# Nanobody replacements against a CheY-like chemotaxis protein

The target was a CheY-like chemotaxis protein from Bacteroidota.

Target sequence: MIVVDALKILIAEDVESNFLYLNAVLSKIKAKIIWAKNGREAVEMFRQHDDIDLVLMDLQMPEMNGYDATRLIKDINPNVPVIAQTAFAMAEDRSKALDAGCDEYLAKPIRSKDLLNLVERFMHV

Starting nanobody (VHH), numbered sequentially along the chain: EVQVVESGGGLVQPGGSLRLSCAASGFSSSSTVANIGWYRQAPGNQHERVAIITGNGRTFYPDSVKGRFTISRDNAKNTGYLQMNSLKSEDTAVYYCATLIRLSGRPPDWYWGQGTQVTVSS

Predicted starting complex, target first:
């Protein structure tokens, strides 16, 4: 039934332990998770899955960084929210994230309450 | 200035249908509308979410309206629609549209319309 459909969230994160943490937090809202291990894979997964509701994007990844991956994803569908993950909340990093099309960002270490509140803000009225 | 405007409300008999529209405007073409949602509030009651459509077109409904209400969107017009079928007296409420809008260079935020009255009565 449509009522039981969960949010589908693409997580772009190259470090497995970070991914496992995010997955555990988001399991509390029963989200369906797609894991991309680099920016190129994130873009490919986004093309393959036309039902992704939200993207969590680590800005620093191998192969293709999160800024470039975000630009490509927004070219495909600018209406899907992209939340950046960043090690530091420096003014230059924030500006680069916004210019790439990120809709918000979370500074690492990401607290579970902050992540869940931000997802709720974007996905619920 | 951002405007969100609902239309299509009115008086209808039980079993009837109405189609609500939600038009978002007052922002540049570089801005985007991500999610669109419909809420309703009857007198003495709390707000109830009745439909959400995401930027990629996925839809979510509570059990109270599932199968009777359909949300849709036209991204070229920045407009959302709520088709309401098989209306019941308990659907009587003011219906509000909310749109998640990203203005250029800013994080997105929710913008609300003023509401449109739907009355289901014989």
């Amino acid at each position: 039934m449509i009522v039981v459909d969960a949010l589908k969230i693409l997580i772009a994160e190259d470090v497995e332990s970070n991914f496992l943490y995010l997955n555990a937090v988001l399991s509390k809202i029963k989200a369906k998770i797609i894991w991309a291990k680099n920016g190129r894979e994130a873009v490919e997964m986004f093309r393959q899955h036309d039902d992704i509701d939200l993207v969590l994007m680590d800005l620093q990844m191998p192969e293709m960084n999160g800024y470039d991956a975000t630009r490509l994803i927004k070219d495909i569908n600018p209406n899907v929210p992209v939340i950046a993950q960043t090690a530091f909340a420096m003014a230059e990093d924030r500006s680069k994230a916004l210019d790439a099309g990120c809709d918000e960002y979370l500074a690492k270490p990401i607290r579970s309450k902050d992540l869940l509140n931000l997802v709720e803000r974007f996905m619920h009225v | 200035e951002v405007q969100v405007v609902e239309s299509g409300g009115g008086l209808v008999q039980p079993g009837g249908s109405l189609r609500l529209s939600c038009a978002a405007s007052g922002f540049s073409s570089s801005s985007t509308v991500a999610n669109i949602g419909w809420y309703r509030q009857a007198p003495g009651n709390q707000h109830e979410r009745v439909a959400i459509i995401t930027g990629n077109g996925r839809t979510f409904y509570p059990d109270s309206v599932k199968g009777r209400f359909t949300i849709s969107r036209d991204n070229a017009k920045n407009t959302g629609y709520l088709q309401m079928n098989s209306l019941k007296s308990e659907d009587t409420a003011v219906y509000y549209c909310a749109t998640l809008i990203r203005l250029s260079g800013r994080p997105p935020d929710w913008y609300w319309g003023q509401g449109t009255q739907v009355t289901v009565s014989s």

All structures and binding outcomes described here were computed, not measured.

## The CDR loops at the target's acidic patch and C-terminus

Modeling suggested that, upon p.Arg58Val/p.Asp109Gln, the binder lost much of its affinity for the target. Arg58 in CDR2 had formed a salt bridge with target Asp53 and hydrogen bonds to the target backbone at Ala6 and Asp51, while Asp109 in CDR3 had paired with target Arg121. The mutant lacked both charges and could not be placed reliably on the target.

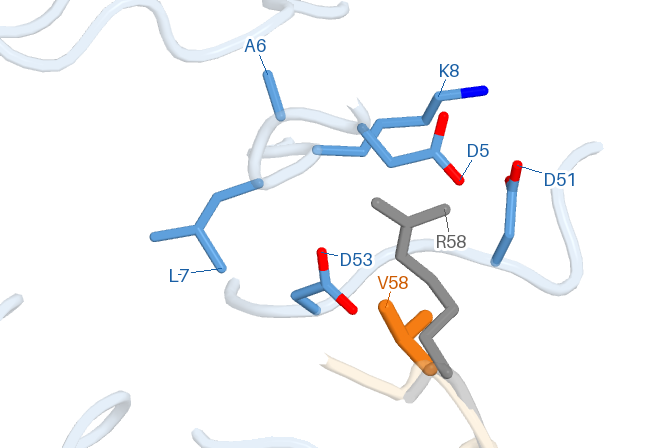
Close-up of p.Arg58Val laid onto the earlier pose, with the old side chain gray, the new one orange, and target residues, including Ala6, Asp51 and Asp53, blue. These views use one predicted model apiece and draw its polar contacts as dashes; the text counts only contacts that most of the models share.

After p.Thr32Asp/p.Gly55Asn, the binder was predicted to hold the target about as tightly as the starting design did. Residue 32 in CDR1 shifted from target Pro78 to Asn79. In CDR2, Asn55 hydrogen-bonded to target Asn77 and rested against Asn79, which glycine had only grazed. Binder Arg102, however, lost two hydrogen bonds to the target backbone, so gains and losses may have cancelled. Neither replacement was kept.

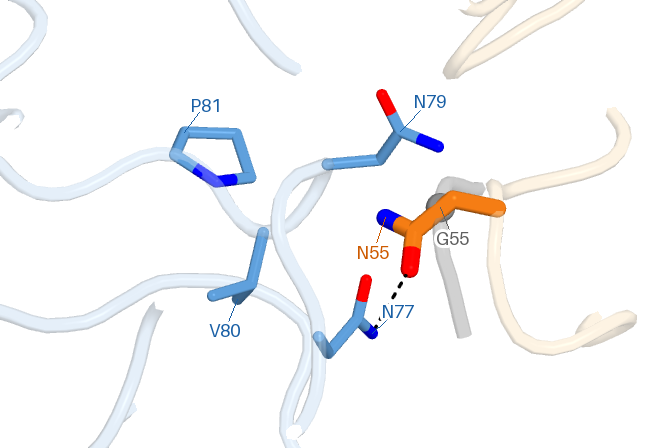
Replacement p.Gly55Asn beside target Asn77, Asn79, Val80 and Pro81.

The model suggested that p.Asn56Leu/p.Trp110Arg left affinity far lower than before. Asn56 in CDR2 had hydrogen-bonded to the backbone of target Asp51 and Ile52, which a leucine side chain cannot do. Trp110 in CDR3 had lain against target His124 and Val125 and bonded to the backbone of Arg121 and His124. No dependable complex emerged, and either replacement could have been responsible.

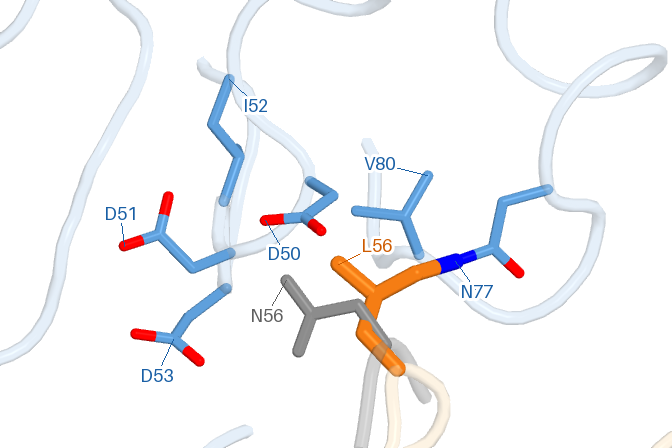
Replacement p.Asn56Leu with target Asp51, Ile52, Asp53 and Val80.

With p.Arg58Lys, binding to the target dropped, per the model. Lysine preserved the positive charge, yet the binder's placement became uncertain. Charge alone therefore seemed insufficient opposite target Asp51 and Asp53, perhaps because a single amine could not reproduce the hydrogen-bond geometry of arginine's flat guanidinium group.

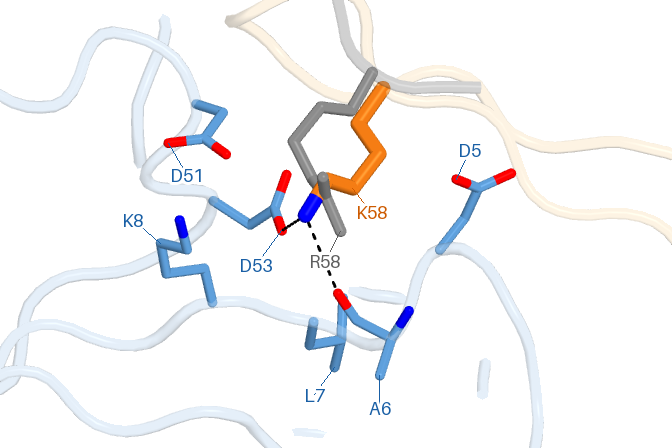
Replacement p.Arg58Lys with target Ala6, Asp51 and Asp53.

Upon p.Arg58Val/p.Asp109Glu, modeling indicated a large loss of affinity. Glutamate retained the negative charge that binder Asp109 had offered target Arg121, but no credible bound arrangement was found. Suspicion fell on the valine shared with the first mutant, although a cost from the longer acid could not be excluded.

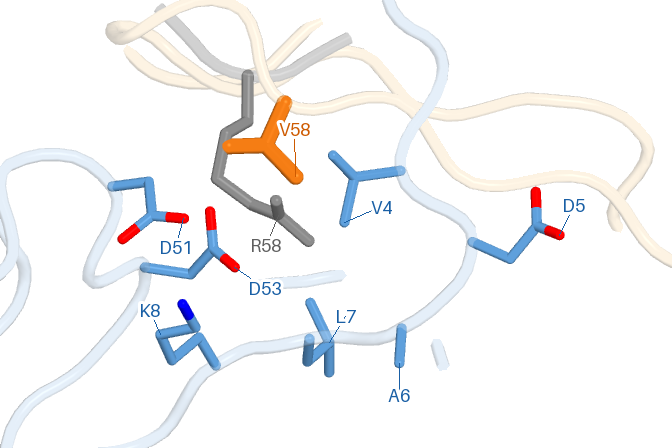
Replacement p.Arg58Val among target Val4, Ala6, Asp51 and Asp53.

After p.Arg58Val/p.Phe60Arg, the modelled binder held on far more loosely than the best design so far. Besides removing the polar contacts of binder Arg58, this mutant put a flexible, charged chain in place of the CDR2 ring that had rested on target Asp5 and Leu7. Its position on the target was too uncertain to assign new contacts.

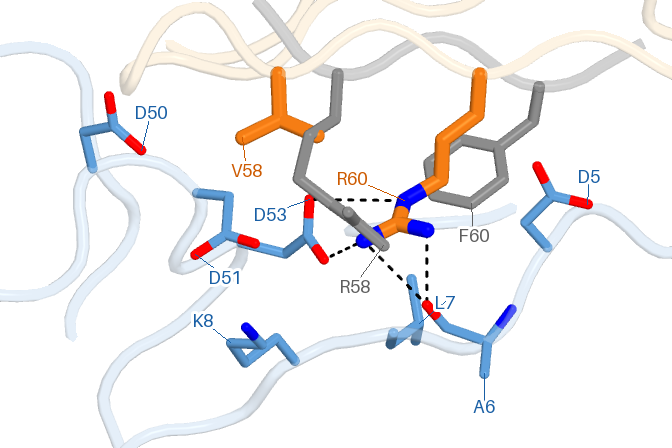
Replacements p.Arg58Val/p.Phe60Arg near target Asp5, Leu7, Asp51 and Asp53.

The model suggested that p.Asn35Phe/p.Pro107Asn left affinity much lower. Asn35 in CDR1 had hydrogen-bonded to the backbone of target Phe122, in the last helix, whereas Pro107 in CDR3 had only brushed target Arg94, Asp103 and Glu104. Phenylalanine may have crowded a polar site, and losing proline may have loosened the loop, but there was no trustworthy complex in which to check either idea.

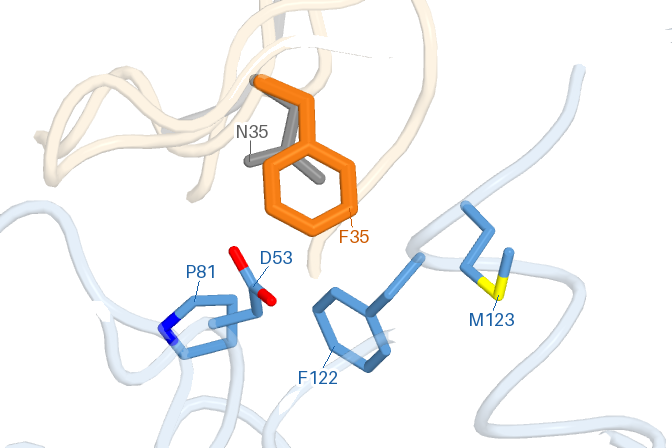
Replacement p.Asn35Phe with target Asp53, Pro81, Phe122 and Met123.

When p.Thr54Asn/p.Asn56Leu was tried, computed binding fell sharply. Thr54 in CDR2 had made little contact with target Asp53 and Met123, while binder Asn56 had gripped the target backbone. Like the earlier mutant carrying Leu56, this one found no settled position. That pointed toward the lost amide, though leucine was never tested there alone.

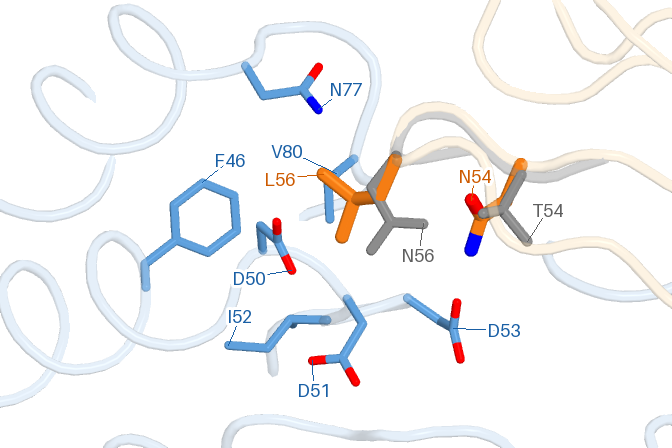
Replacements p.Thr54Asn/p.Asn56Leu laid onto the earlier pose, near target Asp51, Ile52 and Asp53.

## Around target Asp53, Met123 and His124

Modeling suggested that, upon p.Gly37Leu, the binder retained roughly the same affinity. Gly37 in CDR1 had scarcely reached target Val125, and leucine extended onto His124. Binder Arg49 and Ile52 gained contacts with target Met123, and binder Thr54 bonded to target Asp53, while binder Phe60 left target Asp5. The added contacts brought no clear benefit, and the replacement was not carried forward.

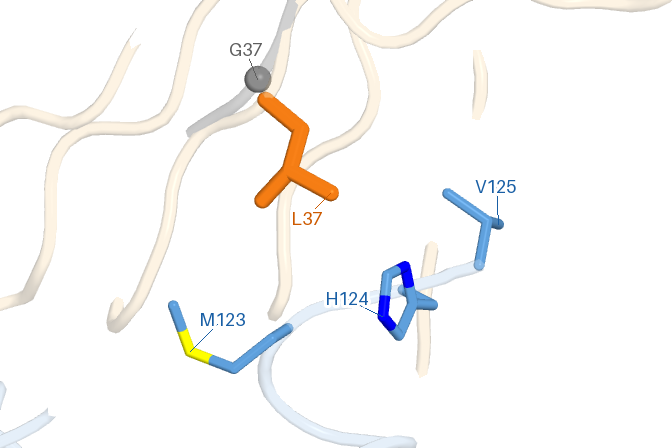
Replacement p.Gly37Leu beside target Met123, His124 and Val125.

After p.Arg58Val alone, the binder was expected to hold on far more loosely than the best design so far, still the starting sequence. No convincing complex formed, so this replacement was enough to account for the losses in the double mutants containing it. Short, nonpolar valine presumably left target Asp53 and the nearby backbone without a hydrogen-bond partner.

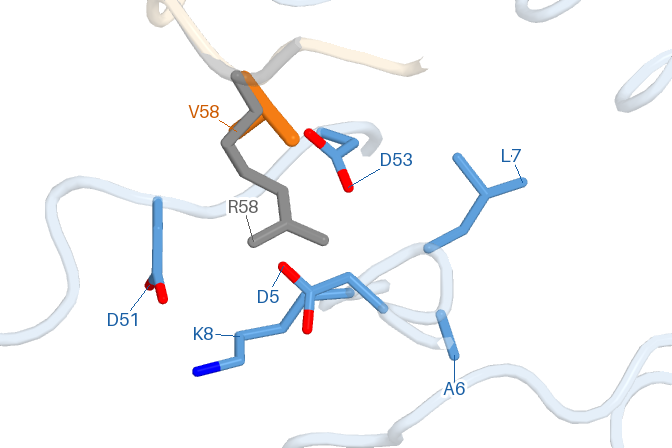
Replacement p.Arg58Val laid onto the earlier pose, with target Ala6, Asp51 and Asp53.

The model suggested that p.Thr54Leu left affinity far higher than before. Where threonine had hardly made contact, leucine settled against target Asp53 and Met123, and neighboring binder Asn56 gained a hydrogen bond to target Asp53. The longer hydrocarbon chain probably filled a gap between the acidic loop and the last helix, with methionine as a suitably nonpolar partner. This mutant became the best design so far, and Leu54 was carried forward.

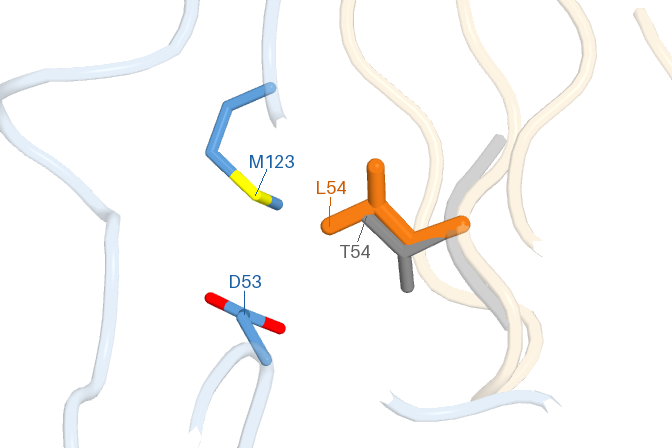
Replacement p.Thr54Leu with target Asp53 and Met123.

With p.Phe60Thr/p.Trp110Ser added, binding dropped steeply, per the model. In the Leu54 design, binder Phe60 had leaned on target Val3, and binder Trp110 had covered target His124 while bonding to the Arg121 backbone. Threonine and serine only skimmed target Val3 and Val125, respectively. Lost aromatic surface was a likely cause, though the two effects could not be separated.

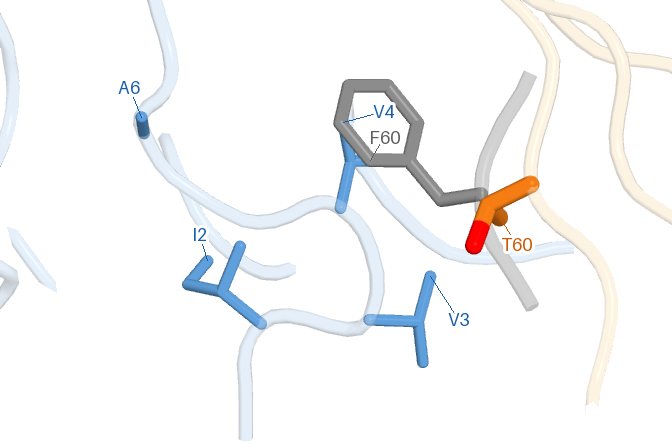
Replacement p.Phe60Thr near target Ile2, Val3, Val4 and Ala6.

## CDR1 and CDR3 around target Asn79, Asp103 and Glu104

Modeling suggested that, upon p.Ala34Leu/p.Pro107Arg, the binder gained affinity. Leu34 in CDR1 pressed against target Asn79 and Asp103, where alanine had only approached the former, and binder Thr32 and Val33 also engaged target Asn79. At binder position 107, a contact with target Leu98 gave way to a salt bridge with Glu104, despite the nearby positive charges of target Arg94 and Arg121. Neither replacement could be credited alone, and both joined Leu54 in the best design so far.

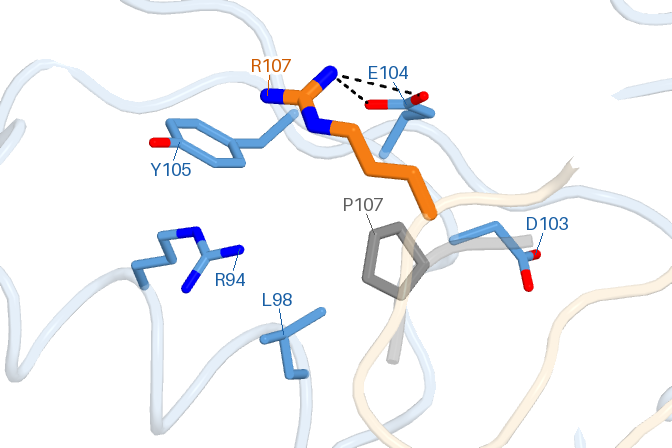
Replacement p.Pro107Arg with target Arg94, Leu98, Asp103 and Glu104.

After p.Arg107Ile/p.Trp110Tyr, the binder's predicted hold was far looser than that of the best design so far. Isoleucine gave up the salt bridge to target Glu104 and made little contact with the charged surface around it. Tyrosine kept tryptophan's hydrogen bonds to the target backbone and its packing against His124 and Val125. The contacts thus implicated binder position 107, although the smaller ring may also have mattered.

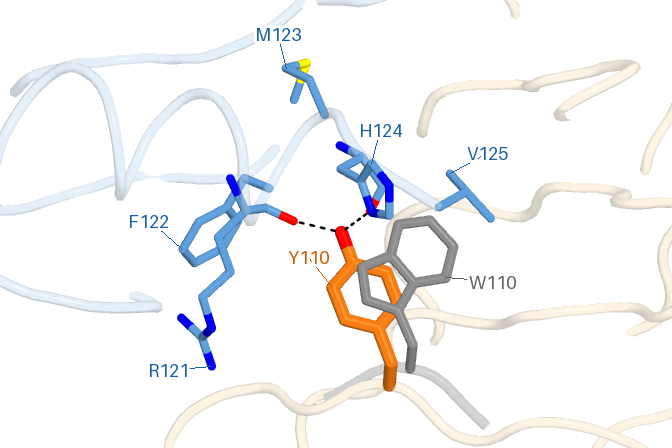
Replacement p.Trp110Tyr alongside target Arg121, His124 and Val125.

The model suggested that p.Leu34Tyr left affinity lower than before. Tyrosine still lay against target Asn79 and Asp103, reached Pro81 and added a hydrogen bond to Asp103. However, binder Thr32 came away from target Pro78, and binder framework residue Asn75 lost its hydrogen bond to target Asn79. The bulkier ring may have made its own contacts at its neighbors' expense, and Leu34 stayed.

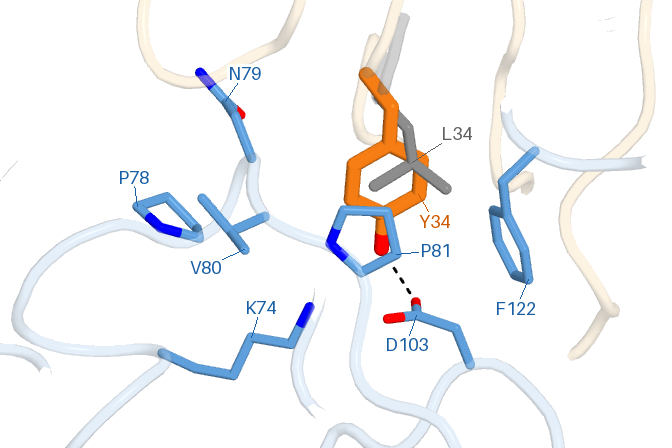
Replacement p.Leu34Tyr among target Pro78, Asn79, Pro81 and Asp103.

## CDR2 between target Asp53 and Asn77

When p.Arg58His was tried, binding held about steady, per the model. Histidine replaced the salt bridge to target Asp53 with a hydrogen bond and gave up the contacts with Ala6 and Asp51, while binder Phe60 gained contact with target Leu7. A flat hydrogen-bond donor may thus have mattered more than charge, although lysine and valine had been tested in an earlier background. Arg58 was retained.

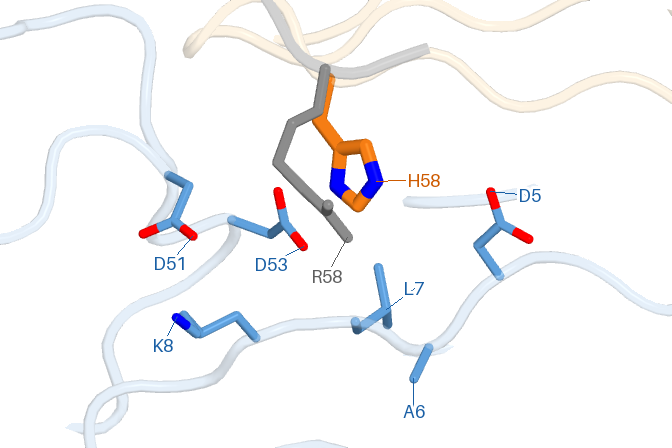
Replacement p.Arg58His with target Ala6, Leu7, Asp51 and Asp53.

Upon p.Gly55Glu, modeling suggested that the binder lost a great deal of affinity. The backbone of binder Gly55 had hydrogen-bonded to target Asn77, and the mutant could not be positioned with any certainty. Asparagine had been tolerated here in an earlier double mutant, so glutamate's charge or length, or a tighter fit beside binder Leu54, seemed a likelier cause than a strict need for glycine.

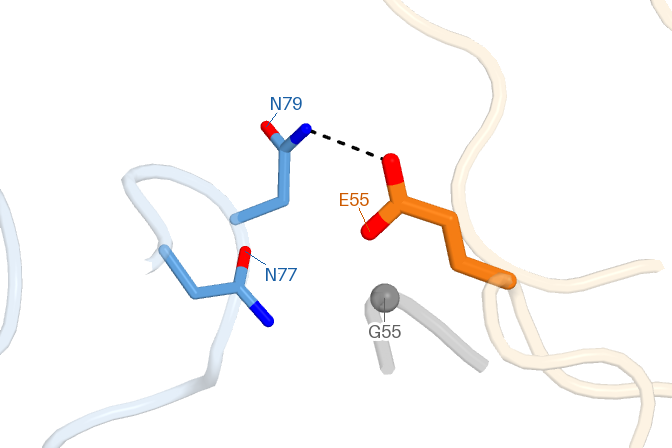
Replacement p.Gly55Glu beside target Asn77 and Asn79.

## The whole interface

The best design overall carried p.Ala34Leu/p.Thr54Leu/p.Pro107Arg. It was predicted to bind far better than the starting nanobody, and its interface was modelled with confidence.

Final sequence: EVQVVESGGGLVQPGGSLRLSCAASGFSSSSTVLNIGWYRQAPGNQHERVAIILGNGRTFYPDSVKGRFTISRDNAKNTGYLQMNSLKSEDTAVYYCATLIRLSGRRPDWYWGQGTQVTVSS

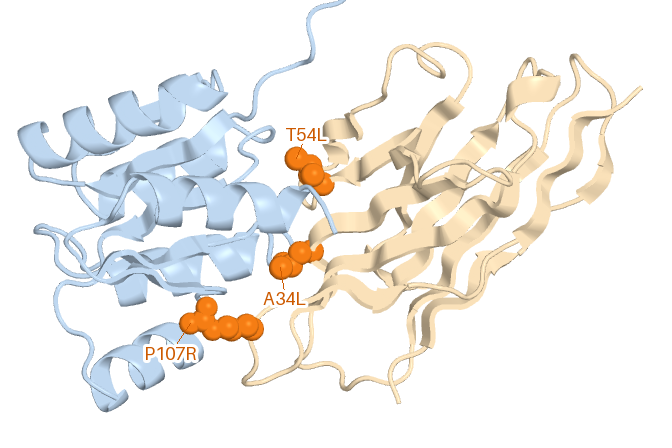
The whole final complex, with the target pale blue, the binder pale orange and the side chains that differ from the start as orange spheres.

The predictions favored a CDR2 that combined nonpolar packing with well-placed hydrogen bonds. Leucine at binder position 54, against target Asp53 and Met123, gave the only gain traced to a single replacement. Binder position 58 did best with a flat donor for target Asp53, either arginine or, in the final background, histidine. Binder Asn56 and Gly55 supplied further bonds to the target's Asp51 loop and Asn77, respectively.

Elsewhere, the predictions favored binder Leu34 against target Asn79 and Asp103 together with binder Arg107 opposite target Glu104. They also supported keeping binder Asn35 at the target's last helix and the aromatic binder residues Phe60 and Trp110 near the target's termini, although that evidence came only from double mutants.

In the binder, the predictions argued against valine or lysine at 58, glutamate at 55 and tyrosine at 34. Less directly, they disfavored leucine at 56, isoleucine at 107 and nonaromatic residues at 60 and 110. Extra contacts alone did not ensure higher predicted affinity, particularly when a larger side chain cost its neighbors theirs.